Biochemist: The target is 3-keto-5-aminohexanoate cleavage protein: MSVRGGGAAGPGPAPGQVPDQEPDRVPAPVLVSLNGGRGAADGAAVPLSPPDLVESALAAVAAGAGEVLVHPRTPCGRESLSPRVVGPLLEAMRGAGVFVPLSVSAGIGAEPDPAGRLERVRSWTVLPDRAVVHFAEPGAEELGRALLARGVAVDAVVPLGGEDDAGSGSGSGSEPGPLARFLAWPVRDPARIRLAVELAAADPALVAGLRWLPPVPLLLFGREAAAWPVLRLAARCGAAARTGLGDVLHLPDGRPARSNAELVTAARDIAAVDAAATTGSR

The starting binder is: KRYLYQLAPFNGRWFLFQYEFDDDDDDDDDFVFLSFREVPSESSALDIISRTRGAIRVDSRGRYLVRGRR

Computed backbone of the complex, before any changes:
Amino acid sequence: MSVRGGGAAGPGPAPGQVPDQEPDRVPAPVLVSLNGGRGAADGAAVPLSPPDLVESALAAVAAGAGEVLVHPRTPCGRESLSPRVVGPLLEAMRGAGVFVPLSVSAGIGAEPDPAGRLERVRSWTVLPDRAVVHFAEPGAEELGRALLARGVAVDAVVPLGGEDDAGSGSGSGSEPGPLARFLAWPVRDPARIRLAVELAAADPALVAGLRWLPPVPLLLFGREAAAWPVLRLAARCGAAARTGLGDVLHLPDGRPARSNAELVTAARDIAAVDAAATTGSR
Amino acid sequence: KRYLYQLAPFNGRWFLFQYEFDDDDDDDDDFVFLSFREVPSESSALDIISRTRGAIRVDSRGRYLVRGRR
């Protein structure tokens, strides 16, 4: 169906209809991944304790982050999905003034056993707004369902464009990849499920292929060398974008990042430039 | 039981995290979170810590600064 409705004689609105104006291009919100699976060896800038996580979240939000993703940590920096770790961290973040959506990563790095991971999520009494479920990991489908049943929105992470092809197993090539697993997942809730694509490289053909899927909110991100190129691609495509010390330890110019706030500032500067370049067609 | 404190400034505001732990389980490093509260100043936080028997203060890197004796 055309934008103009086909029957209108000119550019003006149809009688009795309020004009349907496309919103001006607005930069997509930037999600910050505060710490990922990083450890102390990854540098002093990475927040690995509850107070450092709260401090970094506040600074990142002040720099313009629209969502915060955390890998919850004990005071000694160990990754954990225990309700005794997750609940207090979320309460501290909210109590300190982090009012953007808070997301928790529910991955194999925190709890290697899929049944154990599920049991942790089911035991939470203080809930995040969203949780990350990695569709490359075993048990992702049941974990995602359990999170939604608890009222927690889901970011379904799917890696694309890497060396993880289904045929590399030689002779076992019928195993579905993470994207196929997500598409086969029978849960339908576009208000509460977002597809978060980890791109190995900023290849527009990979993103173009995703546009043929049923409508689902899309987030694009990359890690390390792919982080900034994928963020630029997300901005050009109008997809939500992600940055943070969990994904990349350097600024776009190659200097080491000293904080999540620096990464958010750089991401927003890039998004503003790319958005201005694409709006010139009007 | 002993208490571990972490003191962190956020945007000019001071926050004090309090944990409980058992010295006999040091190799485990499991801490029980007790409280998070905003305090008026760094000195206010240090007063709270100094009045707490058995308190340990930890720096922003997670290293122990002072091992409390009481």

Structural biologist: Every structure and outcome here is computed, and none has been confirmed by experiment.

Biochemist: The first mutant is Q6Y+F10W+R13Q+D29S. On the target, the binder's Q6 rests against P51, F10 covers P51, V54, E55 and L58, and R13 grazes A96, while D29 has no stable partner. How does recognition change?

Structural biologist: It is predicted to worsen, and the mutant has no reliable placement. The larger rings may crowd the target's helix, but I can't single out a mutation. The starting design remains the incumbent.

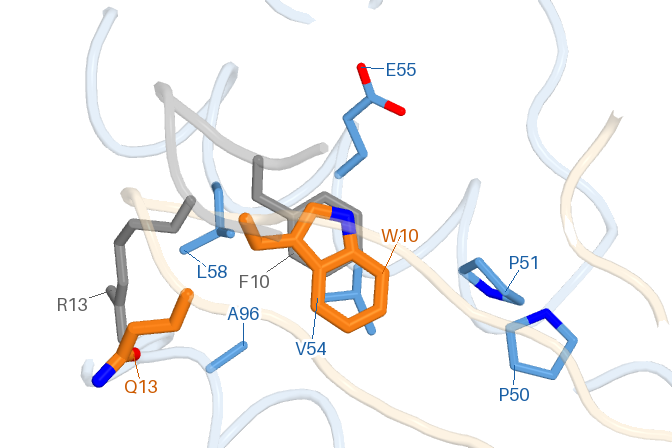
F10W and R13Q near the target's P51, V54, E55, L58 and A96, with old side chains gray, new ones orange and target residues blue. The close-ups each come from a single predicted structure, whose polar contacts are dashed; the description keeps to bonds found in a majority of the models.

Biochemist: F36D replaces a ring lying against the target's A92. What is your best estimate of the effect on binding?

Structural biologist: It weakens, by this estimate, with no trustworthy pose, so the incumbent stays. A short, charged aspartate is probably a poor cover for alanine's methyl group.

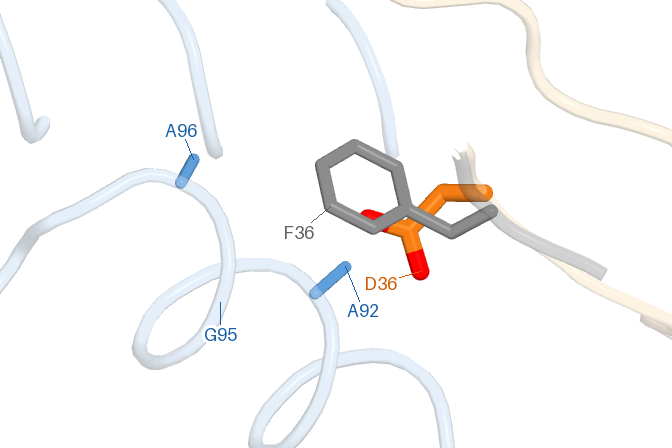
F36D laid onto the incumbent's pose, beside the target's A92, G95 and A96.

Biochemist: The binder's N11 sits in a loop, just brushing the target's L58. Does N11M favour binding or disfavour it?

Structural biologist: Neither, the prediction suggests, so it isn't kept. Methionine finds no lasting contact, which may explain that. Elsewhere the binder's D28 meets the target's R78, and its D29 forms a salt bridge with R120, to no clear benefit.

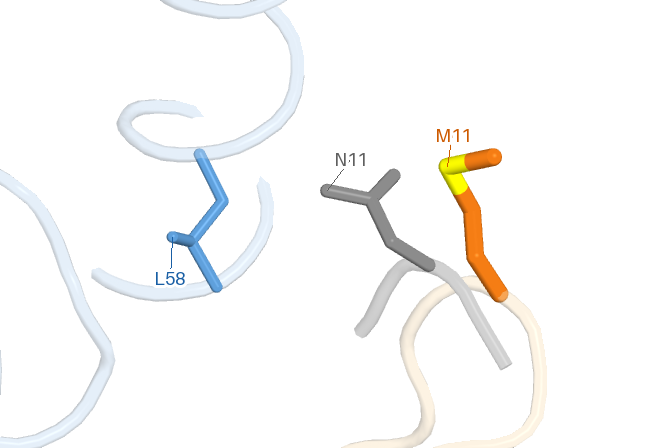
N11M beside the target's L58.

Biochemist: The binder's R13 skims the target's A96, and F17 sits against P50, P51 and A92. What does R13V+F17V do to recognition?

Structural biologist: Predicted recognition worsens, and the pose becomes uncertain. Valine may be too short to span the ring's site, though the arginine's loss could also matter. The incumbent stands.

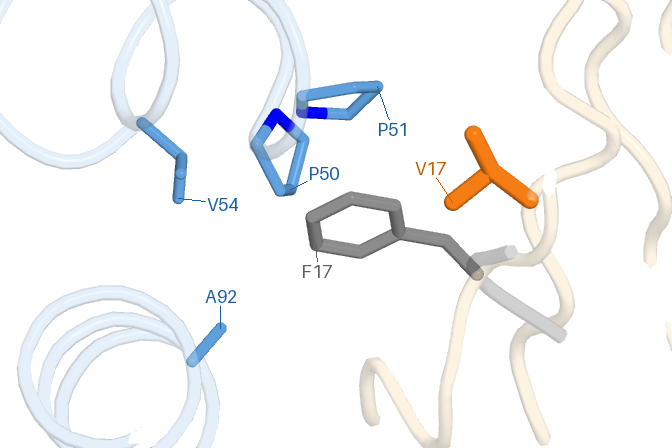
F17V near the target's P50, P51, V54 and A92.

Biochemist: And F17L alone, replacing that same ring on the target's P50, P51 and A92? Would you estimate stronger, weaker or preserved binding?

Structural biologist: Weaker, by this estimate, with no dependable placement, so we keep phenylalanine. Leucine is hydrophobic too, which suggests that size or shape matters here. Aromatic faces stack well against prolines.

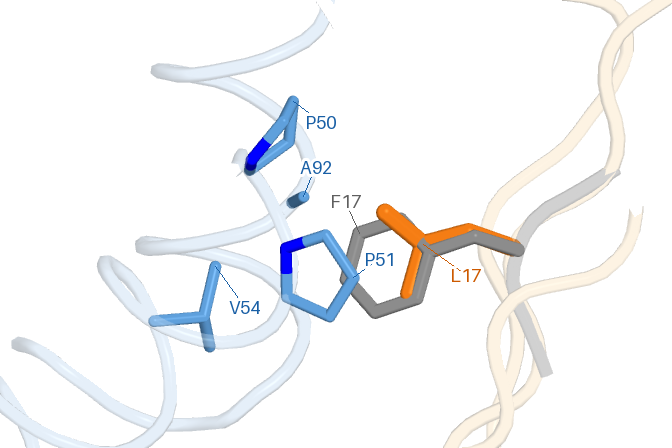
F17L laid onto the incumbent's pose, near the target's P50, P51, V54 and A92.

Biochemist: F17L+V32R+S60K changes that ring along with V32, which leans on the target's R84, and S60, which grazes its D52. Is binding favoured?

Structural biologist: It is disfavoured in the prediction, again without a credible pose, and the incumbent holds. F17L does that on its own, so we learn only that the added positive charges don't rescue it.

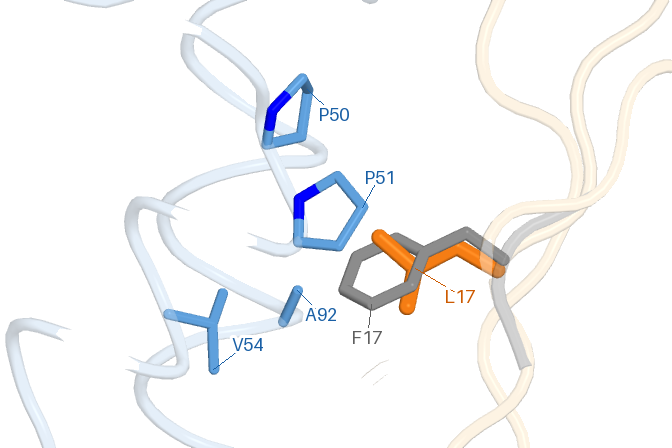
F17L from this mutant, laid onto the incumbent's pose near the target's P50, P51, V54 and A92.

Biochemist: Next is Q6E+A8S+F10I+N11M. The binder's Q6 and A8 lie on the target's P51, F10 spans P51, V54, E55 and L58, and N11 brushes L58. How is recognition altered?

Structural biologist: It is predicted to improve, making this the incumbent. The binder shifts, with I10 on the target's V54 and E55, and M11 on L58 and A59. E6 stays against P51, which S8 only grazes. The binder's Y19 also gains P50, and D29 pairs with R78. Since N11M alone was neutral, the smaller residue at 10 may make room for methionine, but that isn't isolated.

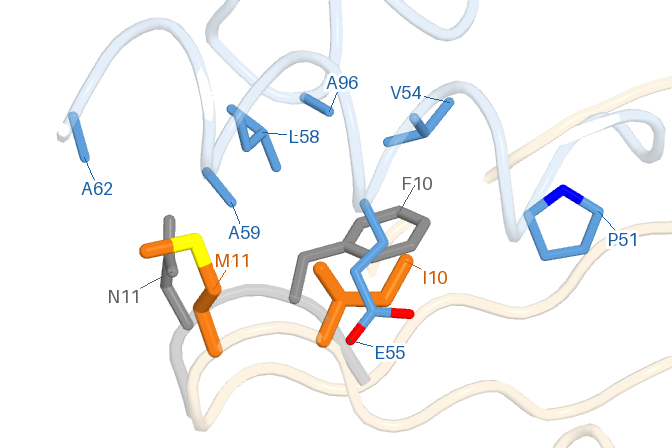
F10I and N11M near the target's V54, E55, L58 and A59.

Biochemist: The binder's V32 touches the target's R84, and F33 now contacts P50, P88 and A92. What is your estimate for V32A+F33L?

Structural biologist: Binding strengthens, by this estimate, and both mutations carry forward. L33 retains the target's P50 and P88, while A32 only skims P75 and R84. The binder's D29 trades its R78 salt bridge for contact with C76. Smaller side chains might let the strand settle, but the contacts don't explain the gain.

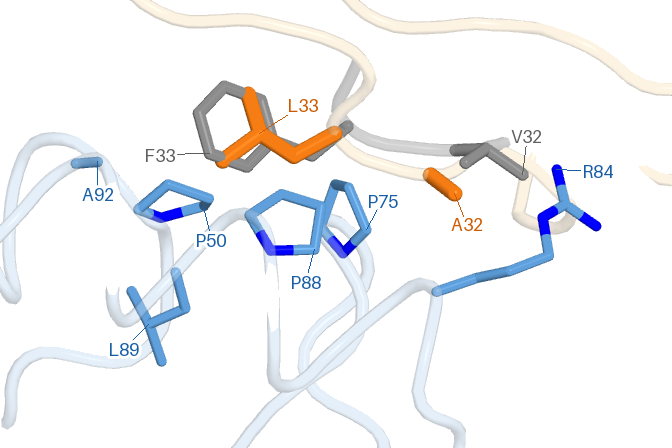
F33L and V32A near the target's P50, P75, R84, P88 and A92.

Biochemist: Does E6R+F15W+F31W+F36Y favour binding? The binder's E6 now grazes the target's P51, F15 lies on A96, F31 on P75, and F36 on A92, G95 and A96.

Structural biologist: It strongly disfavours predicted binding and leaves no convincing pose, so the incumbent stays. The larger, more polar rings may fit these nonpolar patches badly, though the charge reversal could contribute.

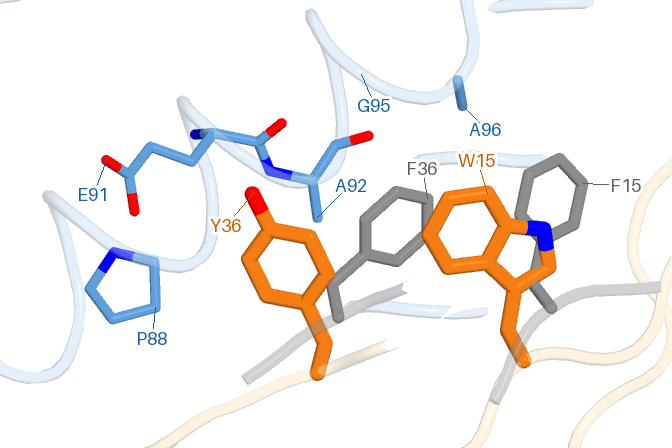
F36Y and F15W near the target's A92, G95 and A96.

Biochemist: M11N restores asparagine where methionine rests on the target's L58. What happens to recognition?

Structural biologist: It worsens sharply in the prediction, so methionine stays. Asparagine hardly reaches L58, and the binder's F17 loses the target's V54. A long side chain seems to anchor this pose, although it added nothing in the starting design.

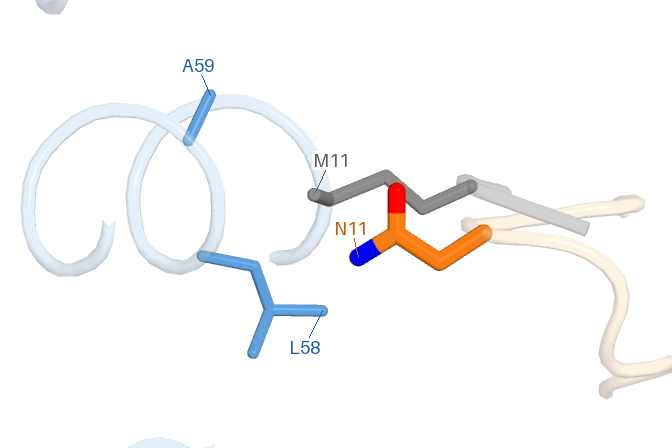
M11N beside the target's L58 and A59.

Biochemist: The binder's I10 contacts the target's V54 and E55, F31 contacts P75, and L33 contacts P50 and P88. How would you estimate binding for I10P+F31I+L33R?

Structural biologist: It weakens, by this estimate, and the incumbent remains. The binder moves, and neither P10 nor R33 holds a contact. I31 reaches the target's P75, R84 and V85, but among other rearrangements the binder's E20 loses its salt bridge to R84. Proline may distort the strand, and arginine may not suit the nonpolar site. I can't separate those effects.

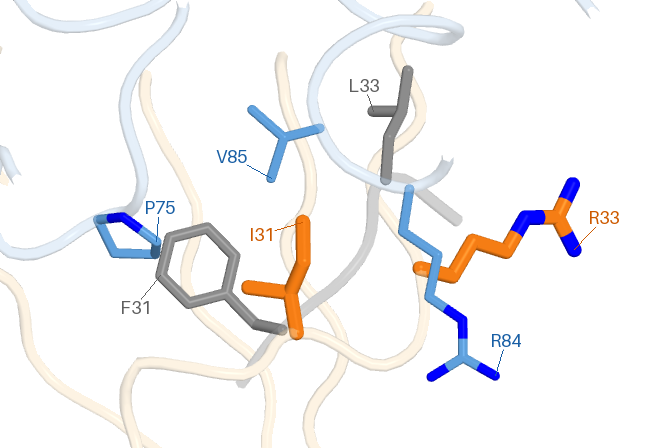
F31I and L33R, with the old binder laid onto the new pose, near the target's P75, R84 and V85.

Biochemist: F36M changes the ring over the target's A92, G95 and A96. Favourable or unfavourable?

Structural biologist: Favourable for predicted binding, and it becomes the incumbent. Methionine touches the same residues, so the contacts alone give no reason. Perhaps its flexible, nonpolar chain follows this shallow helix surface better, without aspartate's charge.

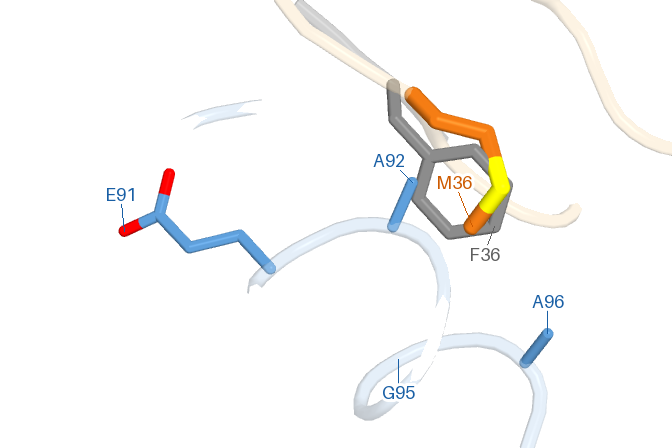
F36M beside the target's A92, G95 and A96.

Biochemist: How does E6W+S8M+A32W+M36L alter recognition? The binder's E6 and S8 skim the target's P51, A32 skims P75, and M36 covers A92, G95 and A96.

Structural biologist: It is predicted to be much worse, so nothing is kept. W6 and M8 press on the target's P51, M8 also meets E55, and W32 spreads over T74, P75, R84 and V85. But the pose shifts and L36 retains only A92. The binder's I10 loses V54, M11 loses A59 and F17 loses P50. Added bulk may lever the central contacts apart.

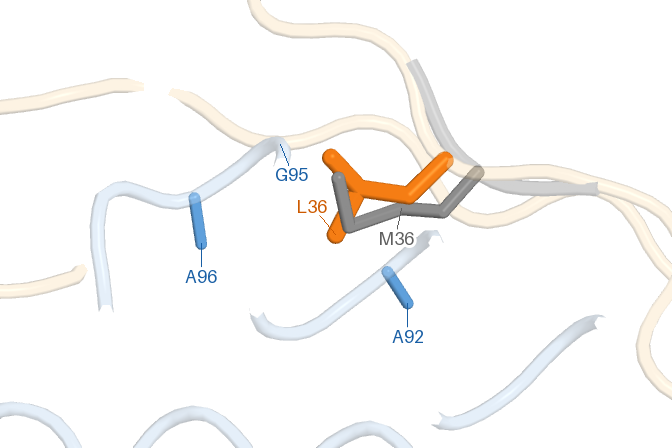
M36L beside the target's A92, G95 and A96.

Biochemist: The binder's D30 is in a loop with no consistent target contact. Your estimate for D30S?

Structural biologist: Binding is preserved, by this estimate, and the incumbent is unchanged. Serine finds no partner either, which probably explains the indifference.

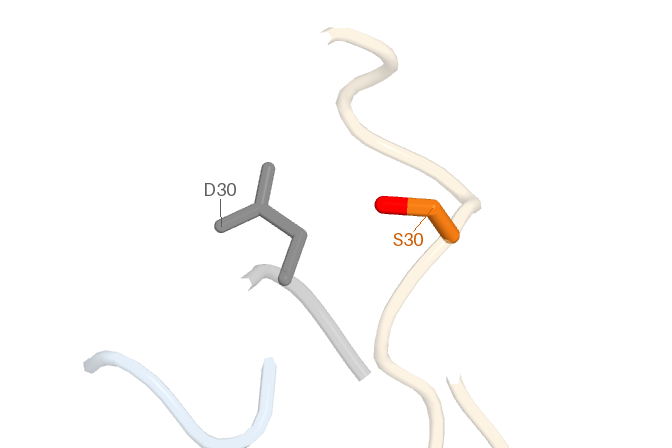
D30S, with the old binder laid onto the new pose and no target residue close enough to draw.

Biochemist: Consider S8Y+I10F+D30E. The binder's S8 brushes the target's P51, I10 sits on V54 and E55, and D30 is unpartnered. Does it favour binding?

Structural biologist: The prediction strongly disfavours it, with no reliable pose, so the incumbent stays. The starting design accommodated F10, but the shifted binder may lack room for it, especially beside a tyrosine.

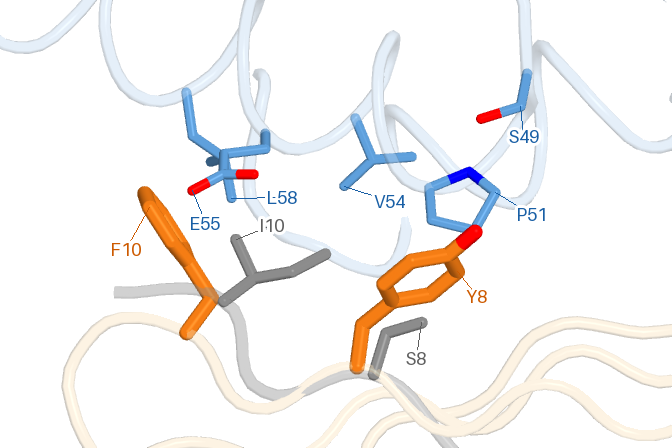
I10F and S8Y laid onto the incumbent's pose, near the target's P51, V54, E55 and L58.

Biochemist: In F21P+D30S+A32V, the binder's F21 and D30 have no regular partners, and A32 grazes the target's P75. How does recognition respond?

Structural biologist: It is predicted to improve, and this becomes the incumbent. P21's backbone hydrogen-bonds to the target's R84, and neighbouring D22 gains a salt bridge to it. S30 stays free, and V32 lightly touches P75, R84 and V85. The binder's F31 gives up P75 and C76, and M36 loses G95. Proline may orient the acidic loop toward R84. D30S alone was neutral, but V32 could share the credit.

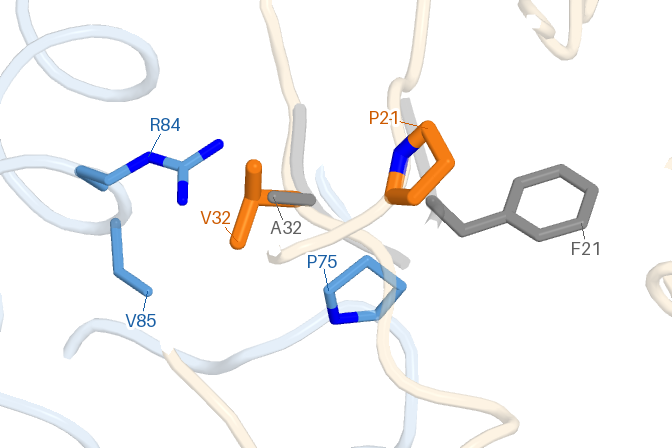
A32V and F21P near the target's P75, R84 and V85.

Biochemist: The binder's E6 skims the target's P51, and M11 lies on L58 and A59. Would E6D+M11R strengthen, weaken or preserve binding?

Structural biologist: Preserve it, by this estimate, so the incumbent stays. D6 still skims P51, and R11 keeps L58 and A59, presumably through its long hydrocarbon stem, which asparagine lacks. The binder's M36 regains G95, and its R61 contacts P51 and pairs with D52, without a clear gain.

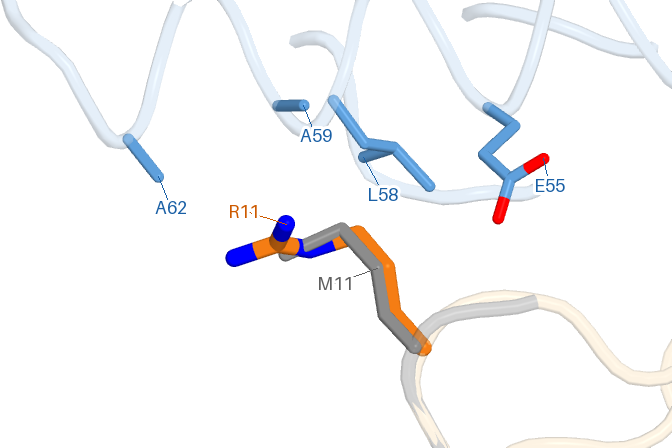
M11R near the target's E55, L58, A59 and A62.

Biochemist: Which design is best overall?

Structural biologist: The incumbent, carrying Q6E+A8S+F10I+N11M+F21P+D30S+F33L+F36M, with valine restored at 32. Its predicted binding is far better than the start's, and its interface is modelled with confidence. Its sequence is: KRYLYELSPIMGRWFLFQYEPDDDDDDDDSFVLLSMREVPSESSALDIISRTRGAIRVDSRGRYLVRGRR

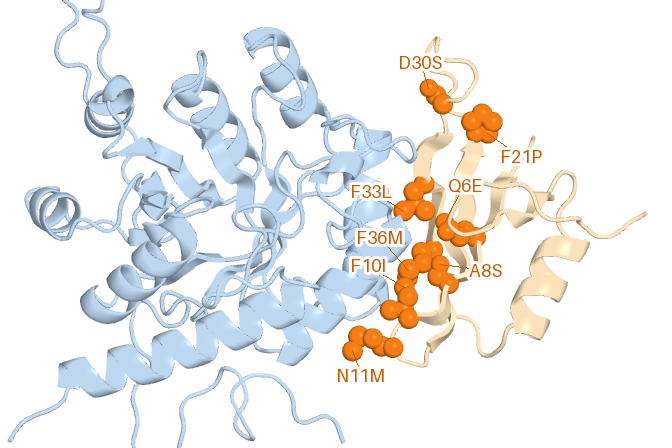
The final complex, with the target pale blue, the binder pale orange and side chains that differ from the start as orange spheres.

Biochemist: What does this target want from a binder?

Structural biologist: The predictions favour closely fitted nonpolar side chains on its helices. In the binder, that means an aromatic F17 on the target's P50, P51 and V54, a compact I10 on V54 and E55, and a long side chain at 11 on L58 and A59. L33 covers P50 and P88, Y19 meets P50 and P75, and flexible M36 covers A92 and A96. F15 also lies on A96, whose backbone takes a hydrogen bond from R13.

At the edge, they favour acidic partners for the target's arginines. The binder's E20, D22 and D24 pair with R84, which also bonds to P21's backbone, and D25 pairs with R78.

They argue against shrinking the binder's F17, putting aspartate at 36 or returning to asparagine at 11 in this pose. Less certainly, because those mutations came in groups, they discourage extra bulk at 6, 8, 10 and 32, proline at 10 and arginine at 33.